Engineer: The target is a barrier-to-autointegration factor-like protein from an arthropod. Its sequence: MSNEDDDDSVMSSTSQKHRNFASEPMGDKGVNELAGIGEVLSKRLEAKGFDKAYVVLGQFLVLKKHEELFIDWMKDICSANTKQASECYHCISDWCDEFL

The starting binder is a nanobody, numbered sequentially rather than by an antibody scheme: QVQLVESGGGVVQTGDSLMLSCTVSGHTDDILLMGWFRQTPRKQREFVAAIFVIVDAEIYGNSVKGRFTVSRDNAKNMVYLRMNSLKPEDTAVYFCAVLSDPAFLSVSDESFDYWGQGTQVTVSS

Predicted complex (target, then binder):
């Protein structure tokens, strides 16, 4: 799936969803508000106890902000593809750069 | 209500280590961050370190990264700051603080709900 385009990882990595999330305090936002996480992935994450974005932030911090480890975790926990997991990683990473 | 009591401050020499403790009591069930700030006379409070409680993840300010360690007692009533390789610029009043409202999750001092009285740390040249 994610292999088809290799999506231009260069300049177009920031979607409107990414910018909306990373520009505001996290609050009680659901996990579905993270870039890369749509309805399907959010349901899978919620089923595993990751219903709020700040719980995913917790995991990001446990993995020491290492991108490769976070991507592997997303693939394991909710069957995300590489593109989805990378989008989520960078969304949380940018949020952390601003707020933590 | 959450109540915070710091201890362990004092006068030490450059290069020394010191450990601060904070006893946290009251309504602790909703706490998201437990941590430490410091303040010098001329400046706003500076974030030092915190623990993100739900996973015990450590967060550090840039000026102390690699030198300070934040930790928490498993009984969950104590948070600690071990300060190694102390420098004169670490001289400050150190405050224990907690954040419980996810709406304000950040390391900004304005986001922290409850504060201790502070303990003085003085690092001599």
């Amino acid at each position: 799936m994610s292999n088809e385009d290799d999506d231009d990882s260069v300049m177009s990595s920031t979607s409107q969803k990414h910018r909306n999330f990373a520009s505001e305090p996290m609050g009680d936002k659901g996990v579905n508000e993270l870039a890369g996480i749509g309805e399907v992935l959010s349901k899978r994450l919620e089923a595993k106890g990751f219903d709020k974005a700040y719980v995913v932030l917790g995991q990001f911090l446990v993995l020491k902000k290492h991108e490769e480890l976070f991507i592997d975790w997303m693939k394991d926990i909710c069957s995300a593809n590489t593109k989805q997991a990378s989008e989520c990683y960078h969304c949380i990473s940018d949020w952390c750069d601003e707020f933590l | 209500q959450v109540q915070l009591v710091e201890s362990g401050g004092g006068v030490v020499q450059t290069g020394d280590s010191l450990m601060l403790s904070c006893t946290v009591s009251g309504h602790t069930d909703d706490i998201l961050l437990m941590g430490w700030f410091r303040q010098t006379p001329r400046k706003q409070r500076e974030f030092v370190a915190a623990i993100f409680v739900i996973v015990d993840a450590e967060i550090y300010g840039n000026s102390v990264k690699g030198r300070f360690t934040v930790s928490r007692d498993n009984a969950k009533n104590m948070v600690y700051l071990r300060m190694n390789s102390l420098k004169p610029e670490d001289t400050a009043v150190y405050f224990c603080a907690v954040l419980s409202d996810p709406a304000f999750l950040s390391v900004s001092d304005e986001s922290f709900d409850y504060w201790g009285q502070g303990t003085q740390v003085t690092v001599s040249s």

Where does it sit?

Analyst: Its CDR2 and CDR3 loops face a site comprising the target's helical residues Tyr54, Val55, Leu57, Gly58, Leu61, Val62, Trp95, Glu98 and Phe99, and loop residues Pro25, Gly27, Asp28 and Leu100. All structures and binding outcomes here are predicted, not measured. Each variant is compared with the parent, the best design so far.

Engineer: Take L105Y in CDR3. The binder's Leu105 rests against the target's Trp95.

Analyst: That is computed to be unfavorable. The variant has no reliable pose, perhaps because tyrosine's larger, polar-tipped ring fits poorly beside Trp95.

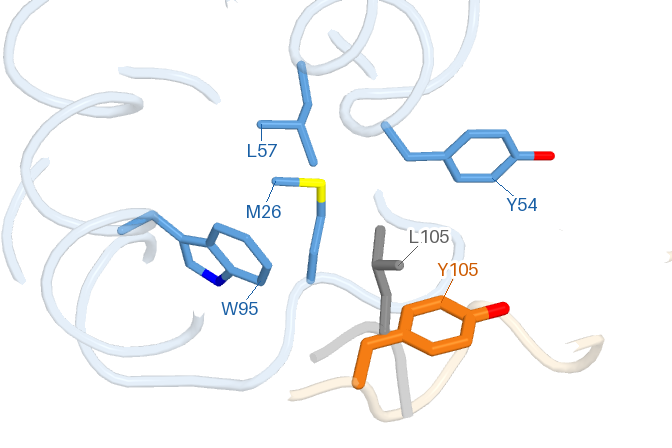
L105Y near the target's Tyr54 and Trp95, with the old side chain gray, the new one orange and target residues blue. In every panel, a dashed line is a polar contact in that particular model; the description keeps to bonds found in a majority of the models.

Engineer: What about I59S+A103L? In CDR2, Ile59 packs against the target's Leu61 and Leu100, while CDR3's Ala103 grazes its Pro25 and Gly27.

Analyst: The pair is computed to be unfavorable, and the binder's placement becomes uncertain. Serine may give up useful hydrophobic packing, but neither substitution can be blamed individually.

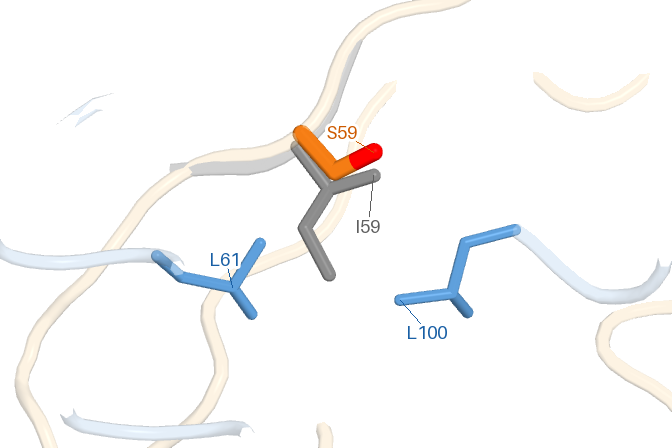
I59S beside the target's Leu61 and Leu100.

Engineer: And S108R? Ser108, in CDR3, has no consistent contact with the target.

Analyst: This one is computed to be favorable and becomes the parent. Arg108 forms a salt bridge with the target's Glu98 and lies against its Phe99. Arginine probably supplies both the reach and the complementary charge that serine lacks.

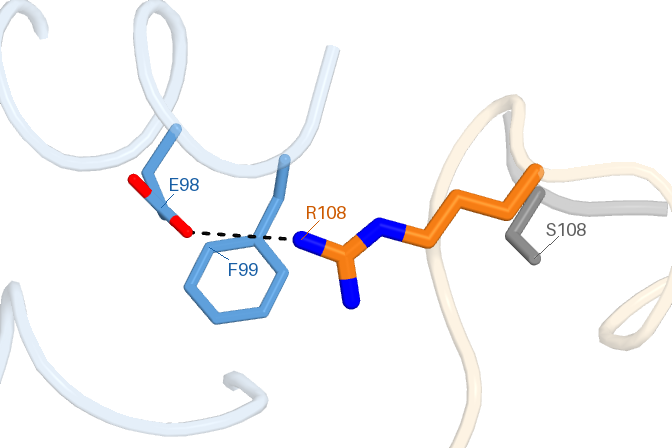
S108R with the target's Glu98 and Phe99.

Engineer: How does A103Q fare, at the alanine that skims the target's Pro25 and Gly27?

Analyst: It is computed to be favorable, so it is kept. Gln103 brushes those residues and also the target's Asp28. An amide may suit this polar loop, though such light contacts do not fully explain the gain.

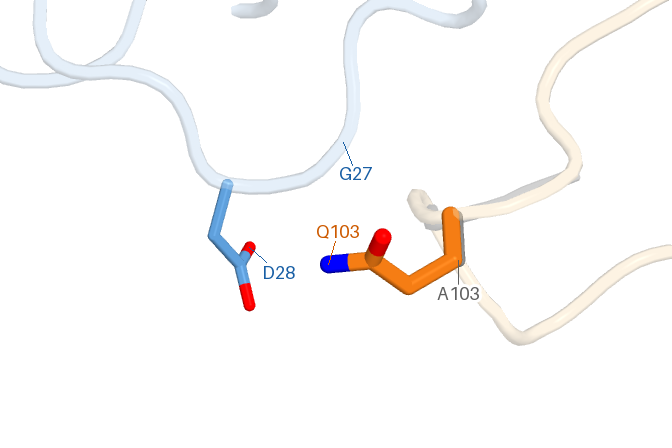
A103Q near the target's Gly27 and Asp28.

Engineer: What if L105R replaces the leucine on the target's Trp95?

Analyst: The effect is computed to be strongly unfavorable, with no dependable pose. A long, charged side chain probably suits this hydrophobic spot poorly.

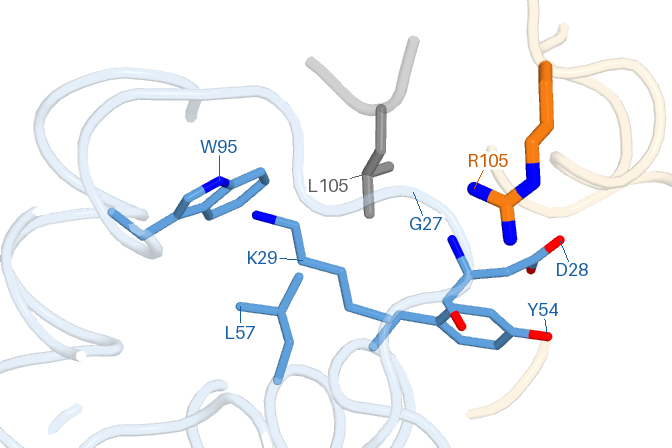
L105R near the target's Asp28, Tyr54 and Trp95.

Engineer: And the opposite charge at that Trp95 contact, L105E?

Analyst: Glutamate is also computed to be highly unfavorable, and the pose is again unresolved. Since both charges do badly, the likely cost is losing leucine's nonpolar fit.

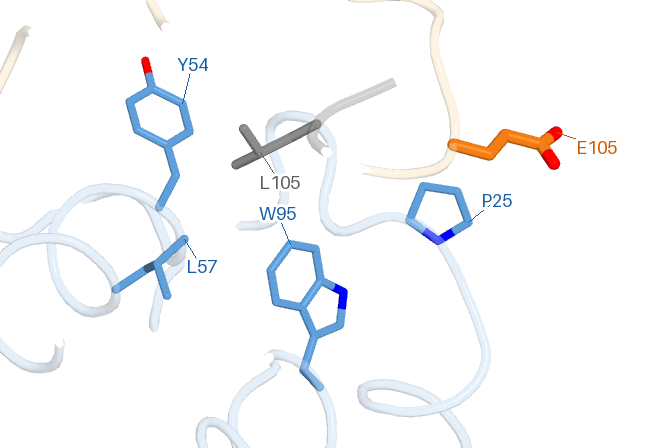
L105E near the target's Tyr54, Leu57 and Trp95.

Engineer: Consider R108I. The parent's Arg108 pairs with the target's Glu98.

Analyst: It is computed to be unfavorable by a wide margin. The binder adopts a different pose, in which Ile108 makes no lasting contact. That suggests the salt bridge helps hold CDR3 in place.

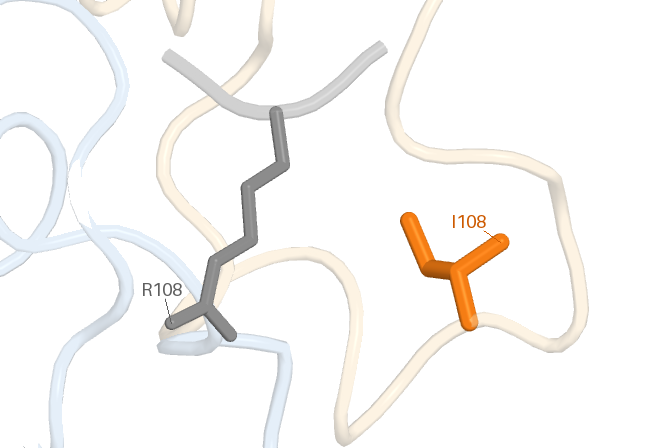
R108I, with no target residue near enough to draw.

Engineer: What of P102Y+R108W? CDR3's Pro102 shares a backbone hydrogen bond with the target's Gly27 and packs against Gly27 and Tyr54. Arg108 has its salt bridge to Glu98.

Analyst: Together they are computed to be very unfavorable, yielding no trustworthy pose. Tryptophan cannot form the salt bridge, and either ring might crowd the interface, but their effects cannot be separated.

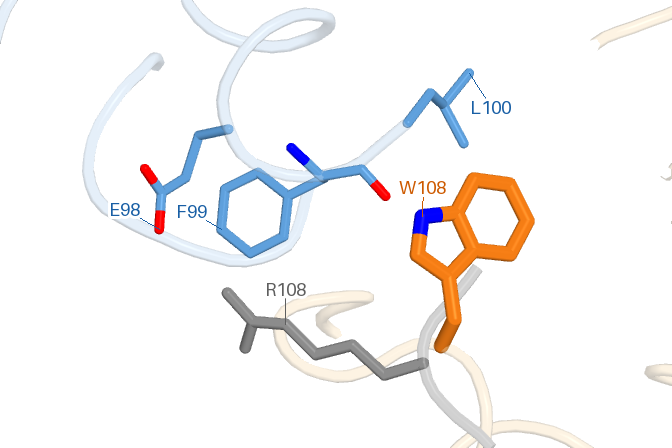
R108W near the target's Glu98, Phe99 and Leu100.

Engineer: Take S106L+V107Y in CDR3. Ser106 lies against the target's Phe99. Val107 makes a backbone-to-backbone hydrogen bond with Phe99 and touches the target's Leu100.

Analyst: This combination is computed to be strongly unfavorable, and the binder cannot be placed reliably. Added bulk may keep the two backbones apart, though either substitution could be responsible.

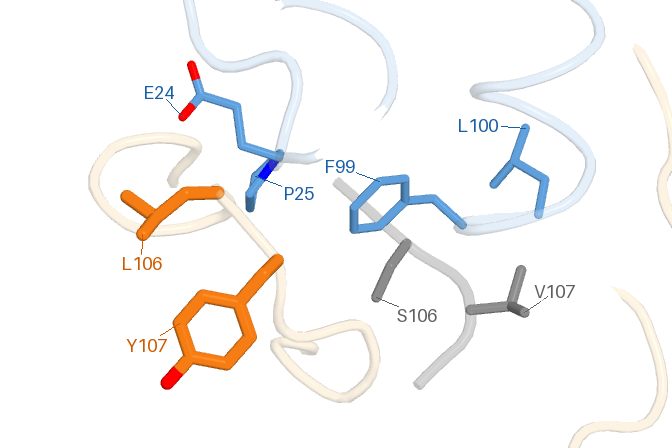
S106L+V107Y near the target's Pro25, Phe99 and Leu100.

Engineer: What does F52L do? Phe52, in CDR2, covers the target's Tyr54, Leu57, Gly58 and Leu61.

Analyst: Leucine there is computed to be highly unfavorable. It only grazes Tyr54 and Gly58, although the binder's Leu32 picks up a contact with Tyr54. Glycine leaves a shallow hollow on the target helix, which a flat ring probably fills better.

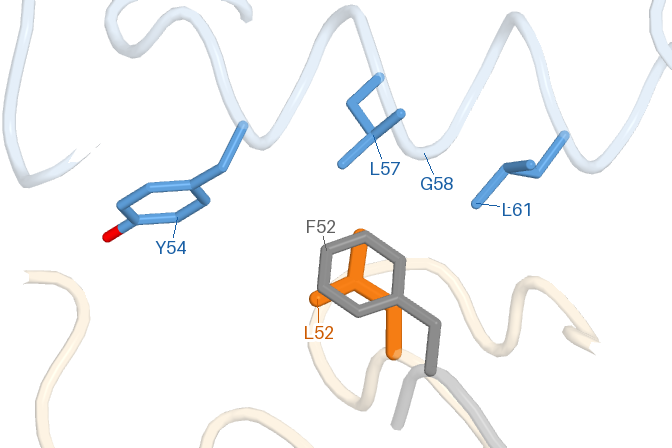
F52L with the target's Tyr54, Leu57, Gly58 and Leu61.

Engineer: And L105V, shortening the side chain that meets the target's Trp95?

Analyst: Even this is computed to be very unfavorable, with no clear pose. Valine is nonpolar but may not reach far enough. Alongside the tyrosine and charged variants, it suggests that shape matters here as well as hydrophobicity.

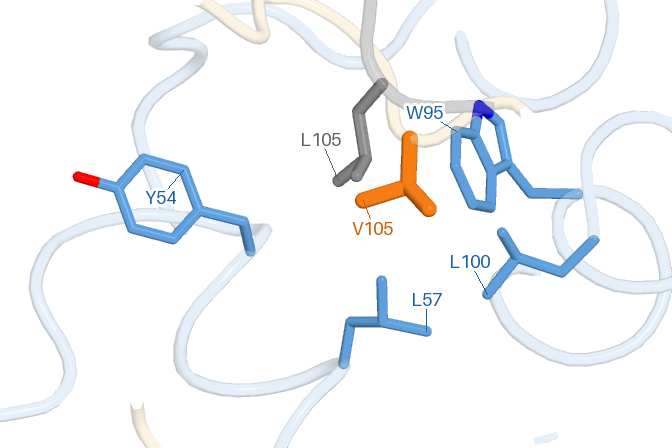
L105V near the target's Leu57, Trp95 and Leu100.

Engineer: How about P102I? The proline touches the target's Gly27 and Tyr54 and has that backbone hydrogen bond to Gly27.

Analyst: Isoleucine is computed to be favorable and joins the parent. It packs against both residues, but the hydrogen bond disappears and the binder's Phe52 loses contact with Tyr54. The contacts alone do not explain the gain; removing proline's constraint may let the loop settle better.

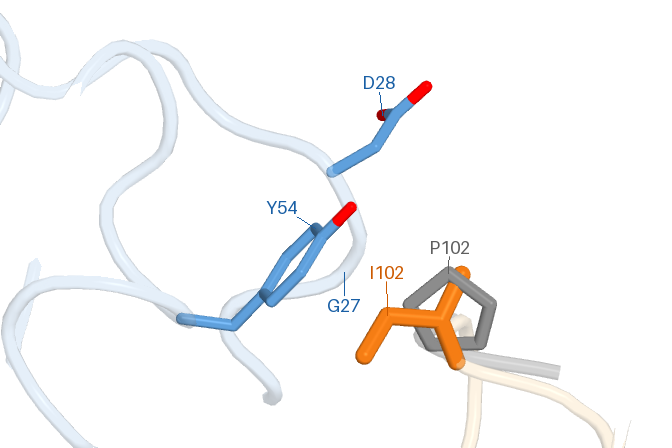
P102I with the target's Gly27, Asp28 and Tyr54.

Engineer: What happens with S106F, at the serine against the target's Phe99?

Analyst: The variant is computed to be strongly unfavorable and lacks a credible pose. With Val107 unchanged this time, the result suggests that position 106 itself has little room.

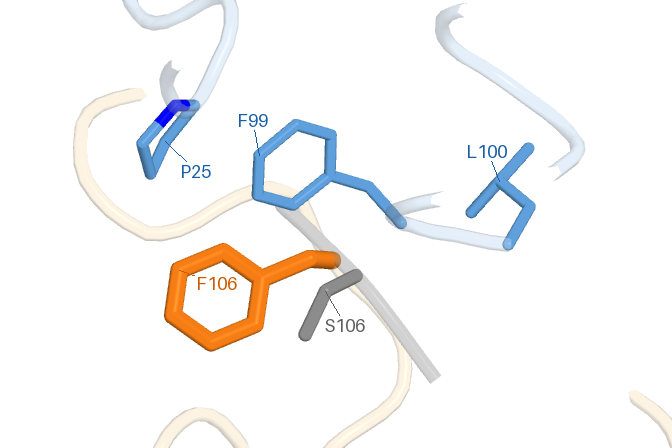
S106F near the target's Pro25, Phe99 and Leu100.

Engineer: Consider V55P in CDR2. The binder's Val55 sits on the target's Gly58 and Val62.

Analyst: Proline is computed to be highly unfavorable. It touches Leu61 and Val62 instead. The binder's Phe52 trades Leu57 and Gly58 for Leu100, and its Ile54 leaves Tyr54. CDR3 gains contacts, Gln103 with Gly27 and Leu105 with Leu100, but these apparently cannot offset shifting CDR2 along the helix.

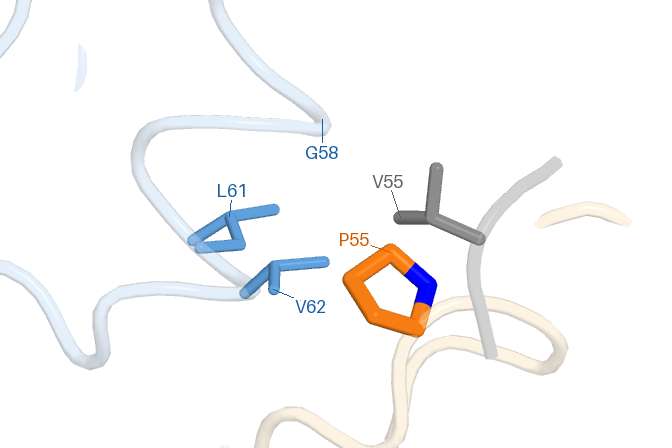
V55P with the target's Gly58, Leu61 and Val62.

Engineer: And F52E? The parent's Phe52 now covers the target's Leu57, Gly58 and Leu61.

Analyst: That is computed to be unfavorable to a large degree, and no convincing pose emerges. Glutamate removes the ring and would probably bury a charge against nonpolar surface.

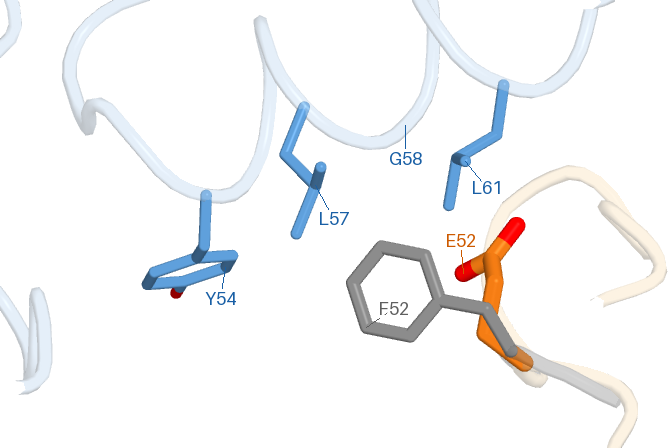
F52E near the target's Leu57, Gly58 and Leu61.

Engineer: What about A57N? CDR2's Ala57 touches the target's Leu61.

Analyst: Asparagine is computed to be unfavorable. It keeps that contact and hydrogen-bonds to Leu61's backbone, while the binder's Val55 backbone bonds to the target's Lys64 and Gln103 packs against Gly27. However, Phe52 again swaps Leu57 and Gly58 for Leu100, and the binder's Ile54 loses Tyr54. The new bonds seem to be worth less than the displaced packing.

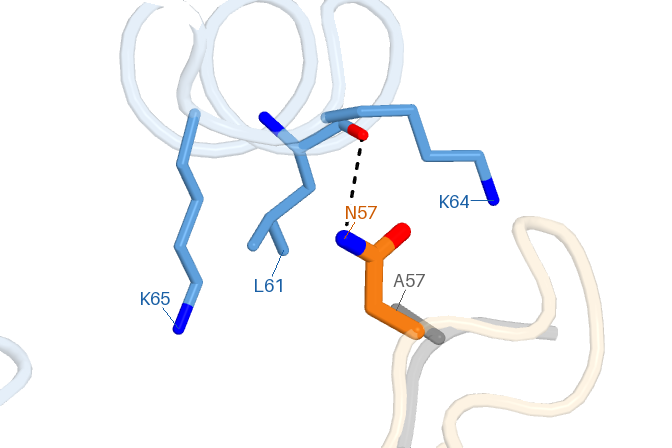
A57N with the target's Leu61, Lys64 and Lys65.

Engineer: Take I54L+F104K. In CDR2, Ile54 rests on the target's Tyr54, while CDR3's Phe104 has no persistent target contact.

Analyst: The two together are computed to be favorable, and both carry forward. Leu54 touches the target's Tyr54 and now its Val55, while Lys104 still has no stable partner. Broader packing or a more polar loop surface could help, but neither substitution is isolated.

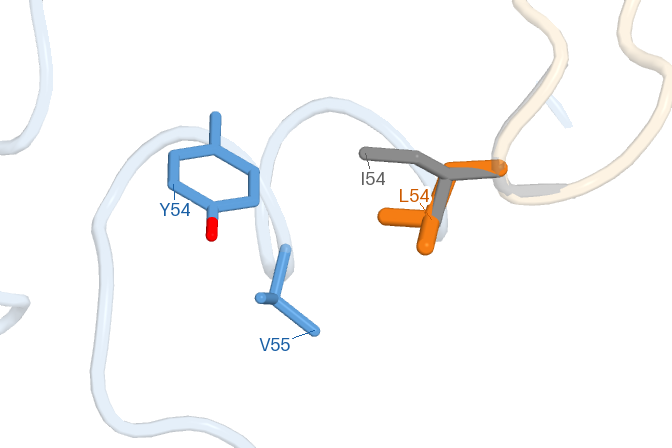
I54L with the target's Tyr54 and Val55.

Engineer: How does F52Y compare, with Phe52 lying across the target's Leu57, Gly58 and Leu61?

Analyst: It is computed to be roughly neutral, so the parent stays. Tyr52 keeps those contacts and hydrogen-bonds to the backbone of the target's Tyr54, while the binder's Ile59 loses Leu61. The gain and loss may cancel, and the ring appears to be what counts.

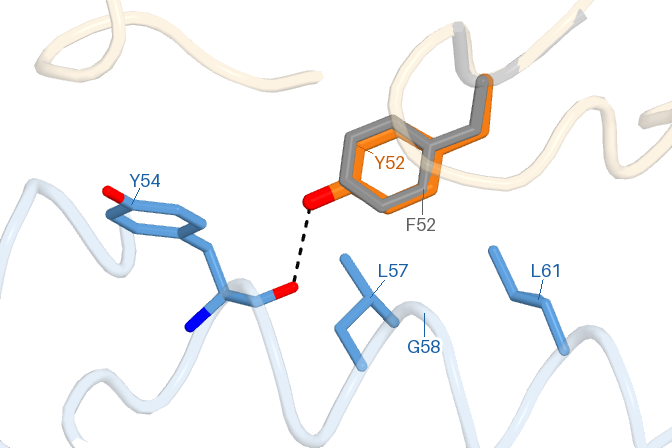
F52Y with the target's Tyr54, Leu57, Gly58 and Leu61.

Engineer: Which design comes out best overall?

Analyst: The one carrying I54L+P102I+A103Q+F104K+S108R, computed to be far more favorable than the start. Its interface is confidently predicted, and there Gln103 hydrogen-bonds to the target's Asp28. Its sequence: QVQLVESGGGVVQTGDSLMLSCTVSGHTDDILLMGWFRQTPRKQREFVAAIFVLVDAEIYGNSVKGRFTVSRDNAKNMVYLRMNSLKPEDTAVYFCAVLSDIQKLSVRDESFDYWGQGTQVTVSS

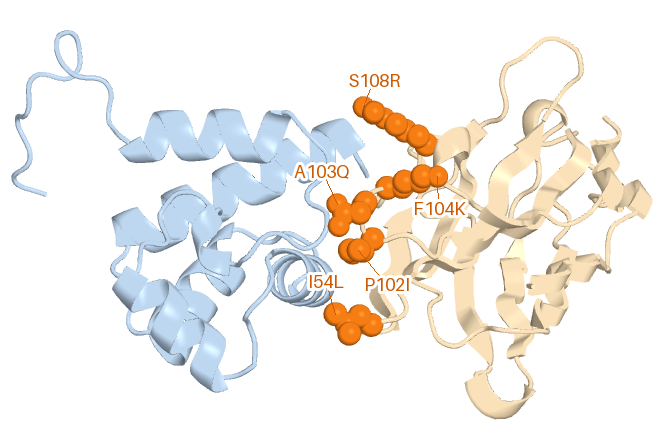
The final complex, target pale blue and binder pale orange, with side chains that differ from the start as orange spheres.

Engineer: So what does this target want from a binder?

Analyst: The predictions favor a closely fitted hydrophobic center with polar contacts at its edges. In CDR2, that means an aromatic ring at 52 over the target's Leu57, Gly58 and Leu61, valine at 55 and a small residue at 57, with nonpolar side chains at 54 and 59 alongside.

In CDR3, they favor isoleucine at 102 against the target's Tyr54, glutamine at 103 near Asp28, leucine at 105 on Trp95, and arginine at 108 reaching Glu98. A small residue at 106 probably lets the binder's Val107 keep its backbone bond to the target's Phe99.

They argue against charge at 52 or 105, resizing Leu105, bulk at 106, giving up the salt bridge, and substitutions that shift CDR2 off its helix contacts, even when those add hydrogen bonds.